Q: What are the two sequences?

A: The target is a DUF2917 domain-containing protein from Sulfuritalea sp., possibly just one domain of it: MPTAQTLLLHPDRPLCLDAARGAELRVDAGIVWITVGGVAGDVFLAAGECYRVPGRGRVLAEAMRGTASVRLESAARRAIPIRFEAA

The starting binder is an antibody Fv: VH: EVQLVQSGAEVKKPGASVKVSCKASGYDFLDDGISWVRQAPGQRLEWMGYIYPYFNIAKYNEKFTGRVTITRDTSASTAYMELSSLRSEDTAVYYCARLAEYETPILTVAFDYWGQGTLVTVSS VL: DIQMTQSPSSLSASVGDRVTITCRASQDISNRLNWYQQKPGKAPKLLLYYASNLQSGVPSRFSGSGSGTDYTLTISSLQPEDFATYFCQQTYRLPFTFGGGTKVEIK

Predicted complex (target, then binder):
């Protein structure tokens, strides 16, 4: 059974995901800045865009301005651990 | 009150370009995106792209790849859509619309205020 | 691209009728669906967002329901000002796409 959860992101309070390879981050609103450990380049997503996590590195996702909304989706049958860190 | 006021109708020949303006008022132009949508006679609405003015981040419908450019002038609270290499099938009414955010029950988007539309006619 | 299919393409109704319009997405869009009203020569007007939430200033006779791929707009008692074309729109994934519209006409 796929898992899905909707998360609110704020500037300077990044969402941190570990073990998220293959999960999909889909932006419902706002602008999200994403980095993945071991993957070159920053990714900037806006409303309606999707990103599939390509590797095993830590994922950091942060709203660039105001609040952003993302949906974290995984085909795995268990939830991906999430936490928020102070920037 | 929120208003989006577009530039006037245009008549163009095939191969030309058109640039339509959309001046926003009644809200902070930097807070919300501006989307561009067209409607050919008797046809459905077709999303062309949007811009988030604060960071100058634009996203496009790949159908228009290489032909559409969306820009803004923050000092004028104005967004622009330029469509190049015009063809007769580009004849349509072009709308701008505010890409608004709604928090209930989750944060999502909709197009809450629309410009009056700009008719672009492409003919030989 | 996510295809949005509306039915019917047109309907005739009388003032006071209950009108139901359906919209089907080619894949699950998880309620990221908006409804718009458009009158001839005018820009669309937002009616509902996130499938069922009423936009400010829109009369309560408009309601929305559905989930997954299947969504419905209902007008509980049709009024003279409601004769228009209605469009659904998905915002689940770019490109944002609209339904083909449903024209509601006077019987």
């Amino acid at each position: 059974m796929p898992t899905a959860q909707t998360l609110l992101l704020h500037p300077d309070r990044p969402l941190c995901l570990d073990a998220a390879r293959g999960a999909e981050l889909r932006v419902d609103a706002g602008i999200v800045w994403i980095t993945v450990g071991g993957v070159a380049g920053d990714v900037f997503l806006a409303a309606g865009e999707c990103y599939r996590v390509p590797g095993r590195g830590r994922v950091l996702a942060e709203a660039m301005r105001g609040t952003a909304s993302v949906r974290l989706e995984s085909a795995a049958r268990r939830a991906i651990p999430i936490r928020f860190e102070a920037a | 009150e929120v208003q989006l006021v577009q530039s006037g109708a245009e008549v163009k020949k095939p191969g030309a370009s058109v640039k339509v303006s959309c001046k926003a008022s009644g809200y902070d132009f930097l807070d919300d995106g501006i989307s561009w949508v067209r409607q050919a006679p008797g046809q459905r609405l077709e999303w062309m792209g949007y811009i988030y003015p604060y960071f100058n981040i634009a996203k496009y419908n790949e159908k228009f790849t290489g032909r559409v450019t969306i820009t803004r002038d923050t000092s004028a609270s104005t967004a622009y859509m330029e469509l190049s290499s015009l063809r007769s099938e580009d004849t349509a009414v072009y709308y701008c619309a505010r890409l608004a955010e709604y928090e209930t029950p989750i944060l999502t988007v909709a197009f809450d205020y629309w410009g009056q539309g700009t008719l672009v006619t492409v003919s030989s | 691209d996510i295809q949005m299919t509306q039915s019917p393409s047109s309907l005739s109704a009388s003032v006071g009728d209950r009108v139901t319009i359906t919209c089907r997405a080619s894949q699950d869009i998880s309620n990221r669906l908006n409804w718009y009203q458009q009158k001839p020569g005018k820009a669309p007007k937002l009616l509902l967002y996130y499938a069922s939430n009423l936009q400010s200033g829109v009369p309560s006779r408009f309601s929305g329901s559905g989930s997954g791929t299947d969504y419905t707009l209902t007008i509980s008692s049709l009024q003279p000002e409601d004769f228009a074309t209605y469009f659904c729109q998905q915002t689940y994934r770019l490109p944002f796409t609209f339904g083909g519209g449903t024209k509601v006409e006077i019987k």

Q: Where does it sit?

A: Across target strands carrying T6, R26, D28, I31, G48 and R71, and loops carrying A47, M64 and R65. Binder residues take H: for heavy or L: for light, numbered sequentially along each chain; unprefixed residues are the target's. All structures and effects come from computational predictions, with nothing measured. Each candidate is compared with the reference, the best design so far.

Q: Does H:T104A help or hurt?

A: Neither, by prediction. Threonine and alanine both lack a lasting target contact at this CDR-H3 position. Nearby, H:I106 replaces H:T108 against D28.

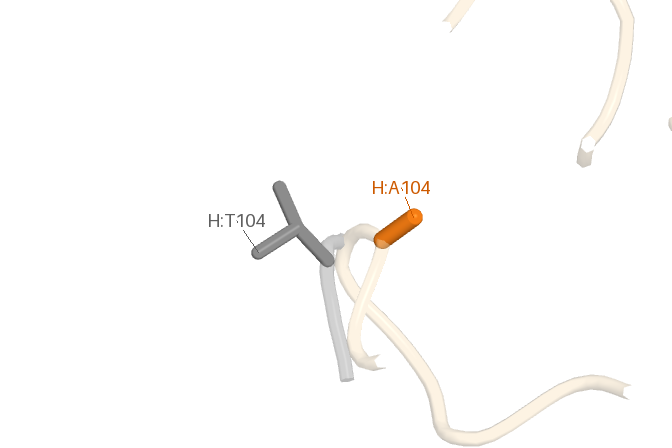
H:T104A, with no target residue near enough to draw; close-ups show old side chains gray, new ones orange and target residues blue. The close-ups each come from a single predicted structure, whose polar contacts are dashed; only those that persist from model to model count as bonds in the text.

Q: Is H:Y54F + H:E101D + H:L107R worse at binding than the reference?

A: Yes, far worse in the prediction, with no reliable pose. In the reference, H:Y54 rests on R65, H:E101 hydrogen-bonds to the G30 backbone, and H:L107 lies against L8, A29 and T67 through S69. Arginine may suit that largely uncharged patch poorly, but the mutations cannot be separated.

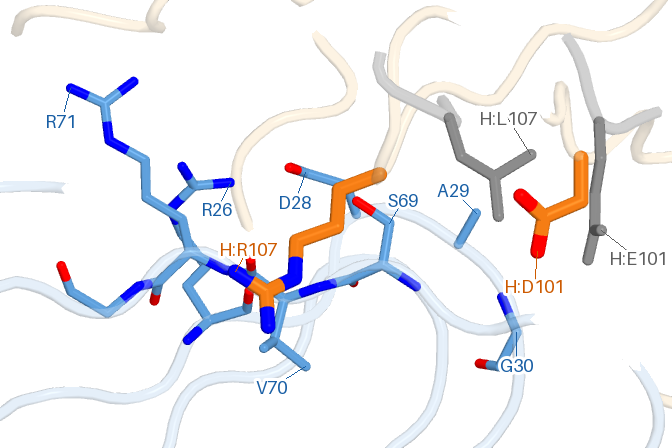
H:L107R and H:E101D overlaid on the earlier pose, near D28, A29, G30 and S69.

Q: With H:Y50F + H:K59V + H:V109Y, would binding suffer?

A: Yes, it is predicted to suffer badly, and the placement becomes uncertain. Phenylalanine lacks the hydroxyl H:Y50 offers the A47 backbone, valine cannot keep H:K59's salt bridge to E49, and tyrosine may crowd A29 and A47, where H:V109 sits. Any could contribute.

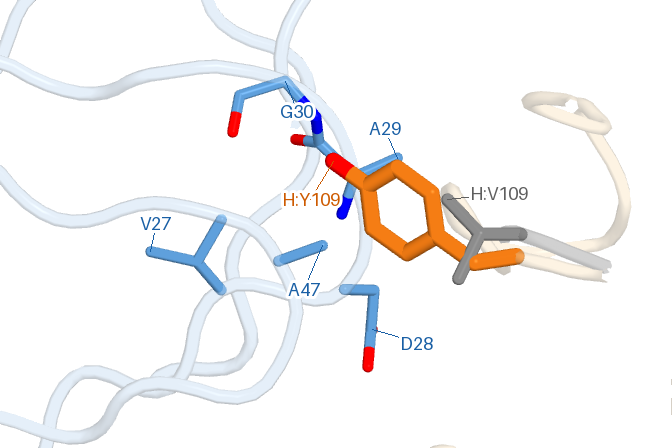
H:V109Y overlaid on the earlier pose, near A29 and A47.

Q: Does H:Y54E leave the target more firmly bound?

A: No, much less firmly, as modelled, with no dependable pose. Glutamate might look like a natural partner for R65, but H:D31 already pairs with that arginine. The tyrosine ring's packing against it probably matters more than another charge.

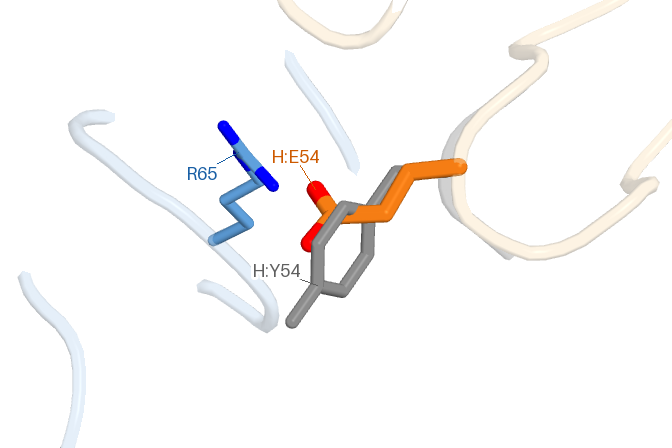
H:Y54E overlaid on the earlier pose, beside R65.

Q: Is H:K59D + H:L107Q + L:Y92R a help or a hindrance?

A: A large predicted hindrance, leaving no trustworthy pose. In the reference arrangement, aspartate would face acidic E49, arginine would face basic R26, and polar glutamine would replace the leucine against A29. Each is a plausible liability.

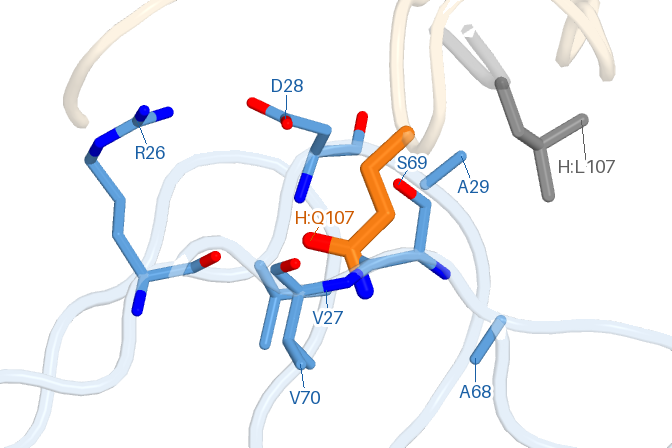
H:L107Q overlaid on the earlier pose, near A29, A68 and S69.

Q: Does H:Y50S + L:R93N + L:F96Y bind worse than the reference?

A: Yes, it is expected to. Serine loses H:Y50's packing on A46 and A47 and its backbone hydrogen bond. In CDR-L3, L:N93 trades a salt bridge with E24 for a hydrogen bond to R26, while L:Y96 bonds to the A47 backbone instead of packing on A47 and G48. The new bonds apparently do not cover the losses.

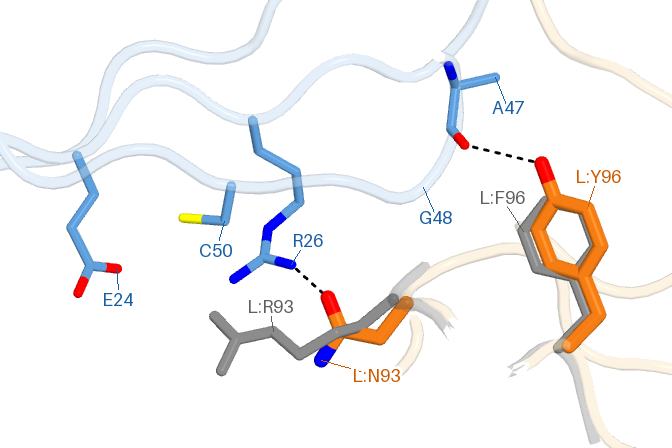
L:R93N and L:F96Y with E24, R26, A47 and G48.

Q: Would binding suffer with H:Y50V alone?

A: Yes, predicted binding suffers. Valine keeps none of the CDR-H2 tyrosine's hold on A46 and A47, and light-chain links to E73 and E24 also go. This position seems to need reach, and perhaps the hydroxyl too.

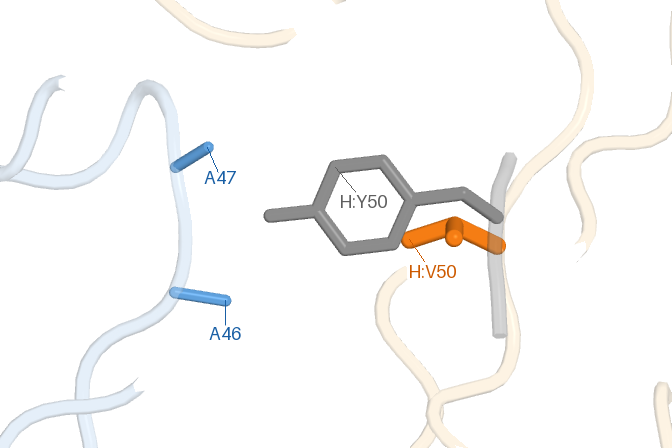
H:Y50V beside A46 and A47.

Q: Does L:Y92F hold the target more firmly?

A: No, about as firmly, by prediction. The hydrogen bonds to R26 and E73 disappear, but the ring still lies against R26. Here the hydroxyl looks dispensable.

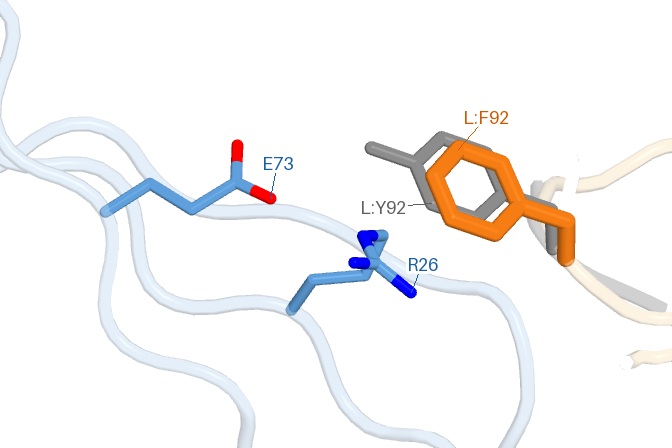
L:Y92F with R26 and E73.

Q: Does L:S30T + L:R32W + L:L94Y help or hurt?

A: It hurts greatly in the prediction, and the pose is unreliable. L:S30 only grazes R71 in the reference, but L:R32 forms a salt bridge with D28, which tryptophan cannot. L:L94 lies on G48 and E49, bonded backbone to backbone with G48, and a larger ring might disturb that fit.

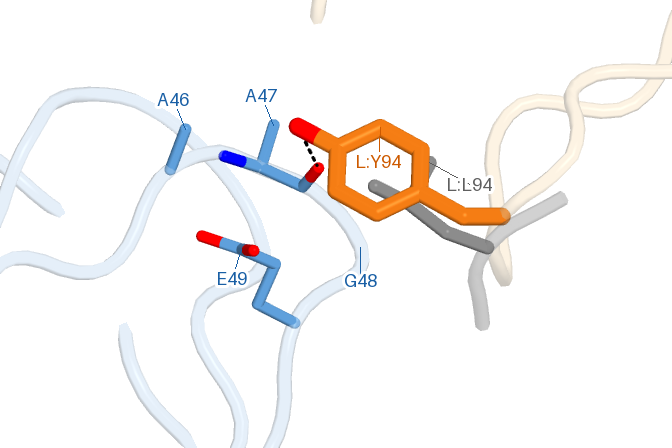
L:L94Y near A47, G48 and E49.

Q: Is H:D31L + H:F55I + L:F96M a weaker binder than the reference?

A: Yes, far weaker as computed, with no convincing placement. It removes H:D31's charge pairing with R65, the H:F55 ring against M64 and R65, and the L:F96 ring against A47 and G48. Their separate costs are unknown.

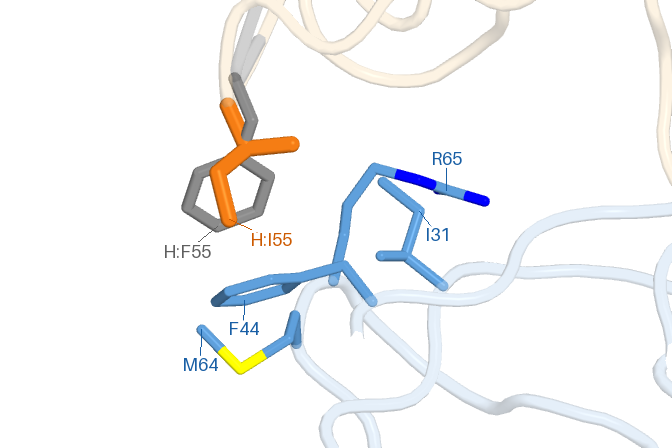
H:F55I near I31, M64 and R65.

Q: If L:R93E were made, would binding suffer?

A: No, it is predicted to improve, so this becomes the reference. Arginine pairs with E24 and touches C50; glutamate pairs with R26 instead. L:R32 no longer sits close to the like-charged R26, and L:Y92 gives up its R26 hydrogen bond while engaging R71. An acid probably suits this arginine-rich edge better.

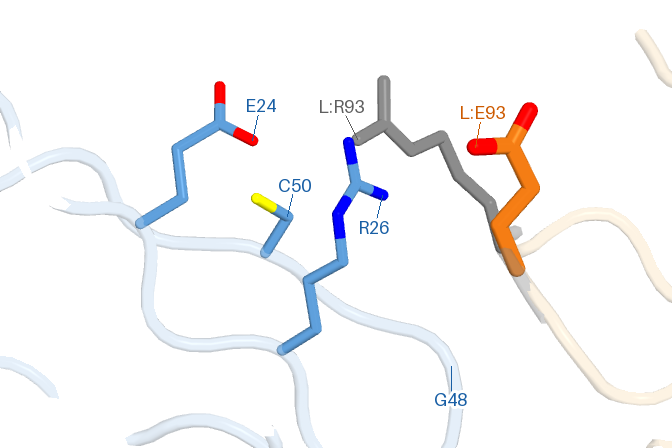
L:R93E with E24, R26 and C50.

Q: Building on that, does H:E103D + H:I106P + L:N53S tighten the grip?

A: Yes, the predicted grip is firmer, and all three carry forward. H:P106 packs on T6 as isoleucine does, H:D103 loses glutamate's faint touch on L8, and position L:53 stays off the target. These contacts do not explain the gain. Proline might stiffen CDR-H3, but it is not tested alone.

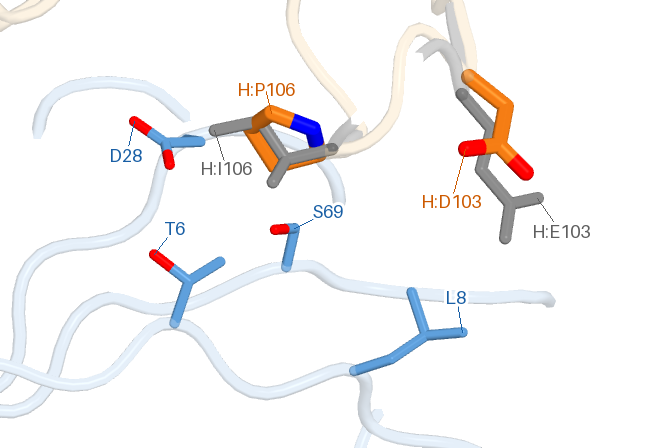
H:I106P and H:E103D near T6, L8 and D28.

Q: Does H:L30G + H:I57S + H:L107V help or hurt?

A: It hurts, by prediction. Glycine drops a marginal contact with R65, serine loses H:I57's packing on I31, and valine keeps A29 and T67 while trading A68 for S69. H:F55 also leaves R65, and H:K59 leaves F44 and A46. Despite new contacts elsewhere, thinner CDR-H2 packing may be the cost.

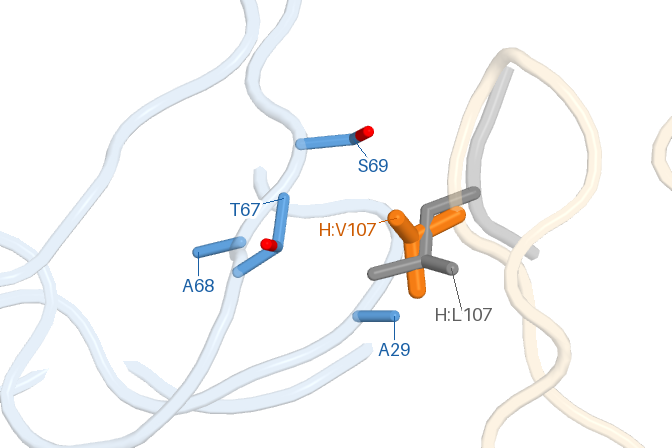
H:L107V with A29, T67, A68 and S69.

Q: Is H:I57E worse than the reference?

A: Yes, worse as modelled. Glutamate abandons I31, and H:K59 loses its bond to the F44 backbone. Although H:F55 now reaches I31, this hydrophobic spot seems to prefer a nonpolar partner at H:57.

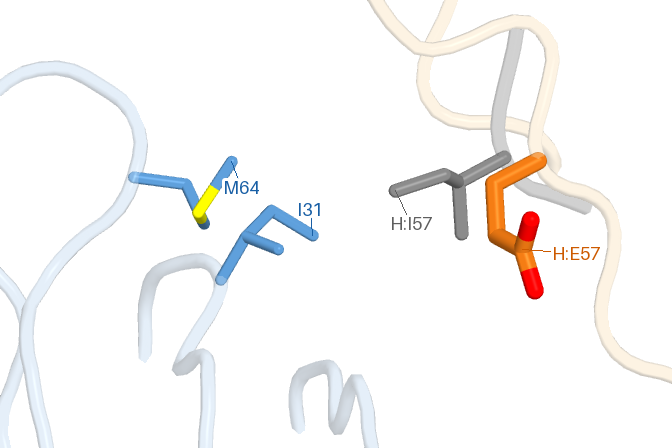
H:I57E near I31 and M64.

Q: Would H:D32N cost any binding?

A: No, predicted binding holds about steady, and the reference stays. Neither residue keeps contact with the target, so this CDR-H1 charge appears unimportant. H:F55 picks up I31 while H:K59 leaves A46.

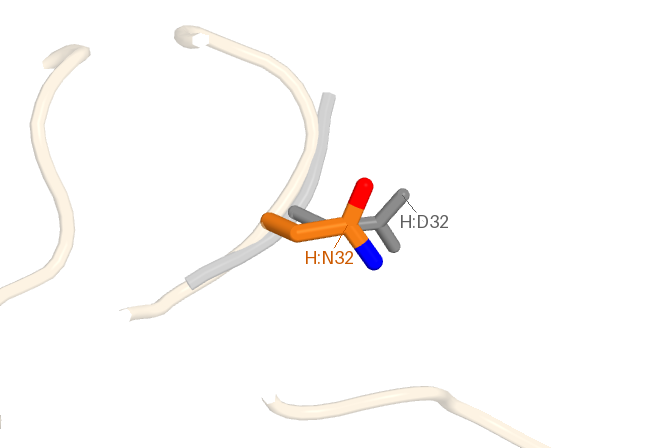
H:D32N, with no target residue close enough to show.

Q: Is the target held more firmly with H:Y102V + H:T104A + L:F96W?

A: Yes, more firmly in the prediction, making this the reference. Neither heavy-chain position has a stable target contact before or after, while L:W96 covers A47 and G48 with a broader ring than phenylalanine. H:E101 switches its hydrogen bond from G30 to T67, and H:L107 gains L8 and a backbone bond to S69. H:T104A alone is neutral on the starting design, which suggests the other two matter, though neither is isolated.

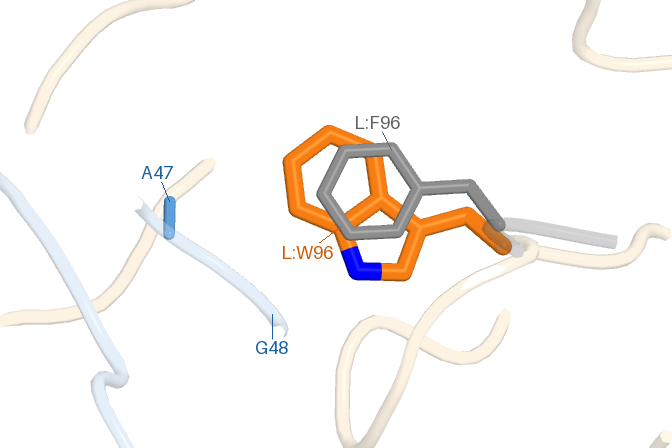
L:F96W against A47 and G48.

Q: Does H:Y50H + H:Y54F + H:V109L help or hurt?

A: It hurts substantially, as computed. H:F54 still packs on R65 and H:L109 adds A47 to its A29 contact, but H:H50 only brushes A47, without the backbone bond. H:I57 leaves I31, and H:E101 loses T67. Given the H:Y50V result, losing that tyrosine is a likely contributor.

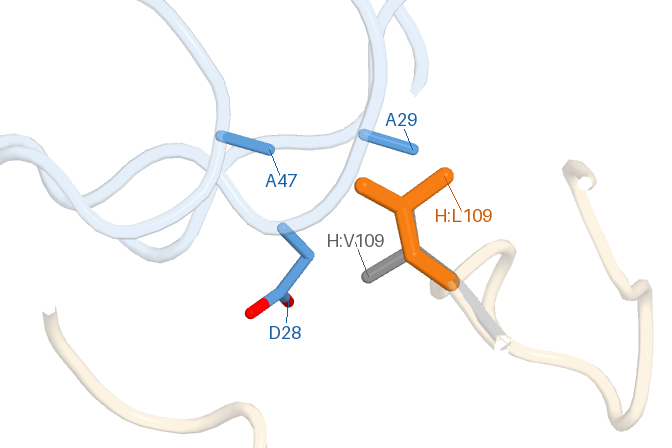
H:V109L with D28, A29 and A47.

Q: Which design is best overall?

A: The one carrying H:Y102V + H:E103D + H:T104A + H:I106P + L:N53S + L:R93E + L:F96W. It has a confidently modelled interface and is predicted to bind far better than the start.

Its sequence is: VH: EVQLVQSGAEVKKPGASVKVSCKASGYDFLDDGISWVRQAPGQRLEWMGYIYPYFNIAKYNEKFTGRVTITRDTSASTAYMELSSLRSEDTAVYYCARLAEVDAPPLTVAFDYWGQGTLVTVSS VL: DIQMTQSPSSLSASVGDRVTITCRASQDISNRLNWYQQKPGKAPKLLLYYASSLQSGVPSRFSGSGSGTDYTLTISSLQPEDFATYFCQQTYELPWTFGGGTKVEIK

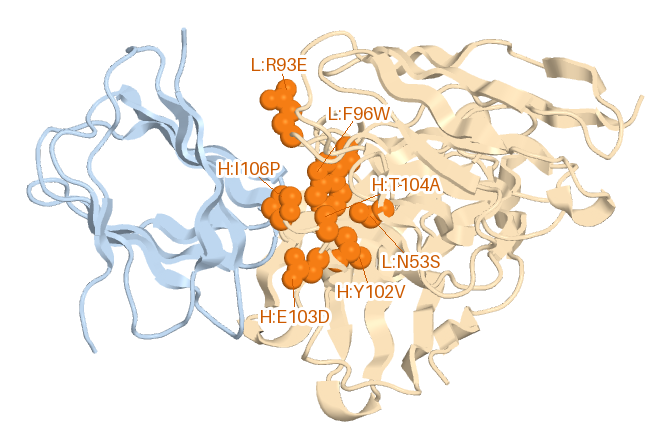
The final complex, with the target pale blue, the binder pale orange and changed side chains as orange spheres.

Q: What does this target want from a binder?

A: The predictions favor aromatic cover over A46, A47 and G48, from tyrosine at H:50, which also bonds to the backbone, and a ring such as tryptophan at L:96. They favor a ring at H:54 against R65, a nonpolar H:57 against I31, and an acid at L:93 facing R26, beside a ring at L:92 whose hydroxyl is optional.

The best design also keeps the salt bridges from H:D31 to R65, H:K59 to E49 and L:R32 to D28, along with H:E101 at T67, H:F55 on M64, H:L107 and H:V109 on A29, and L:L94 on G48. These change only in combinations, so their individual importance is less certain.

The predictions argue against shrinking H:Y50 or putting glutamate at H:54 or H:57. A nearby target arginine is not reason enough to add an acid, especially where it replaces a ring that already packs there.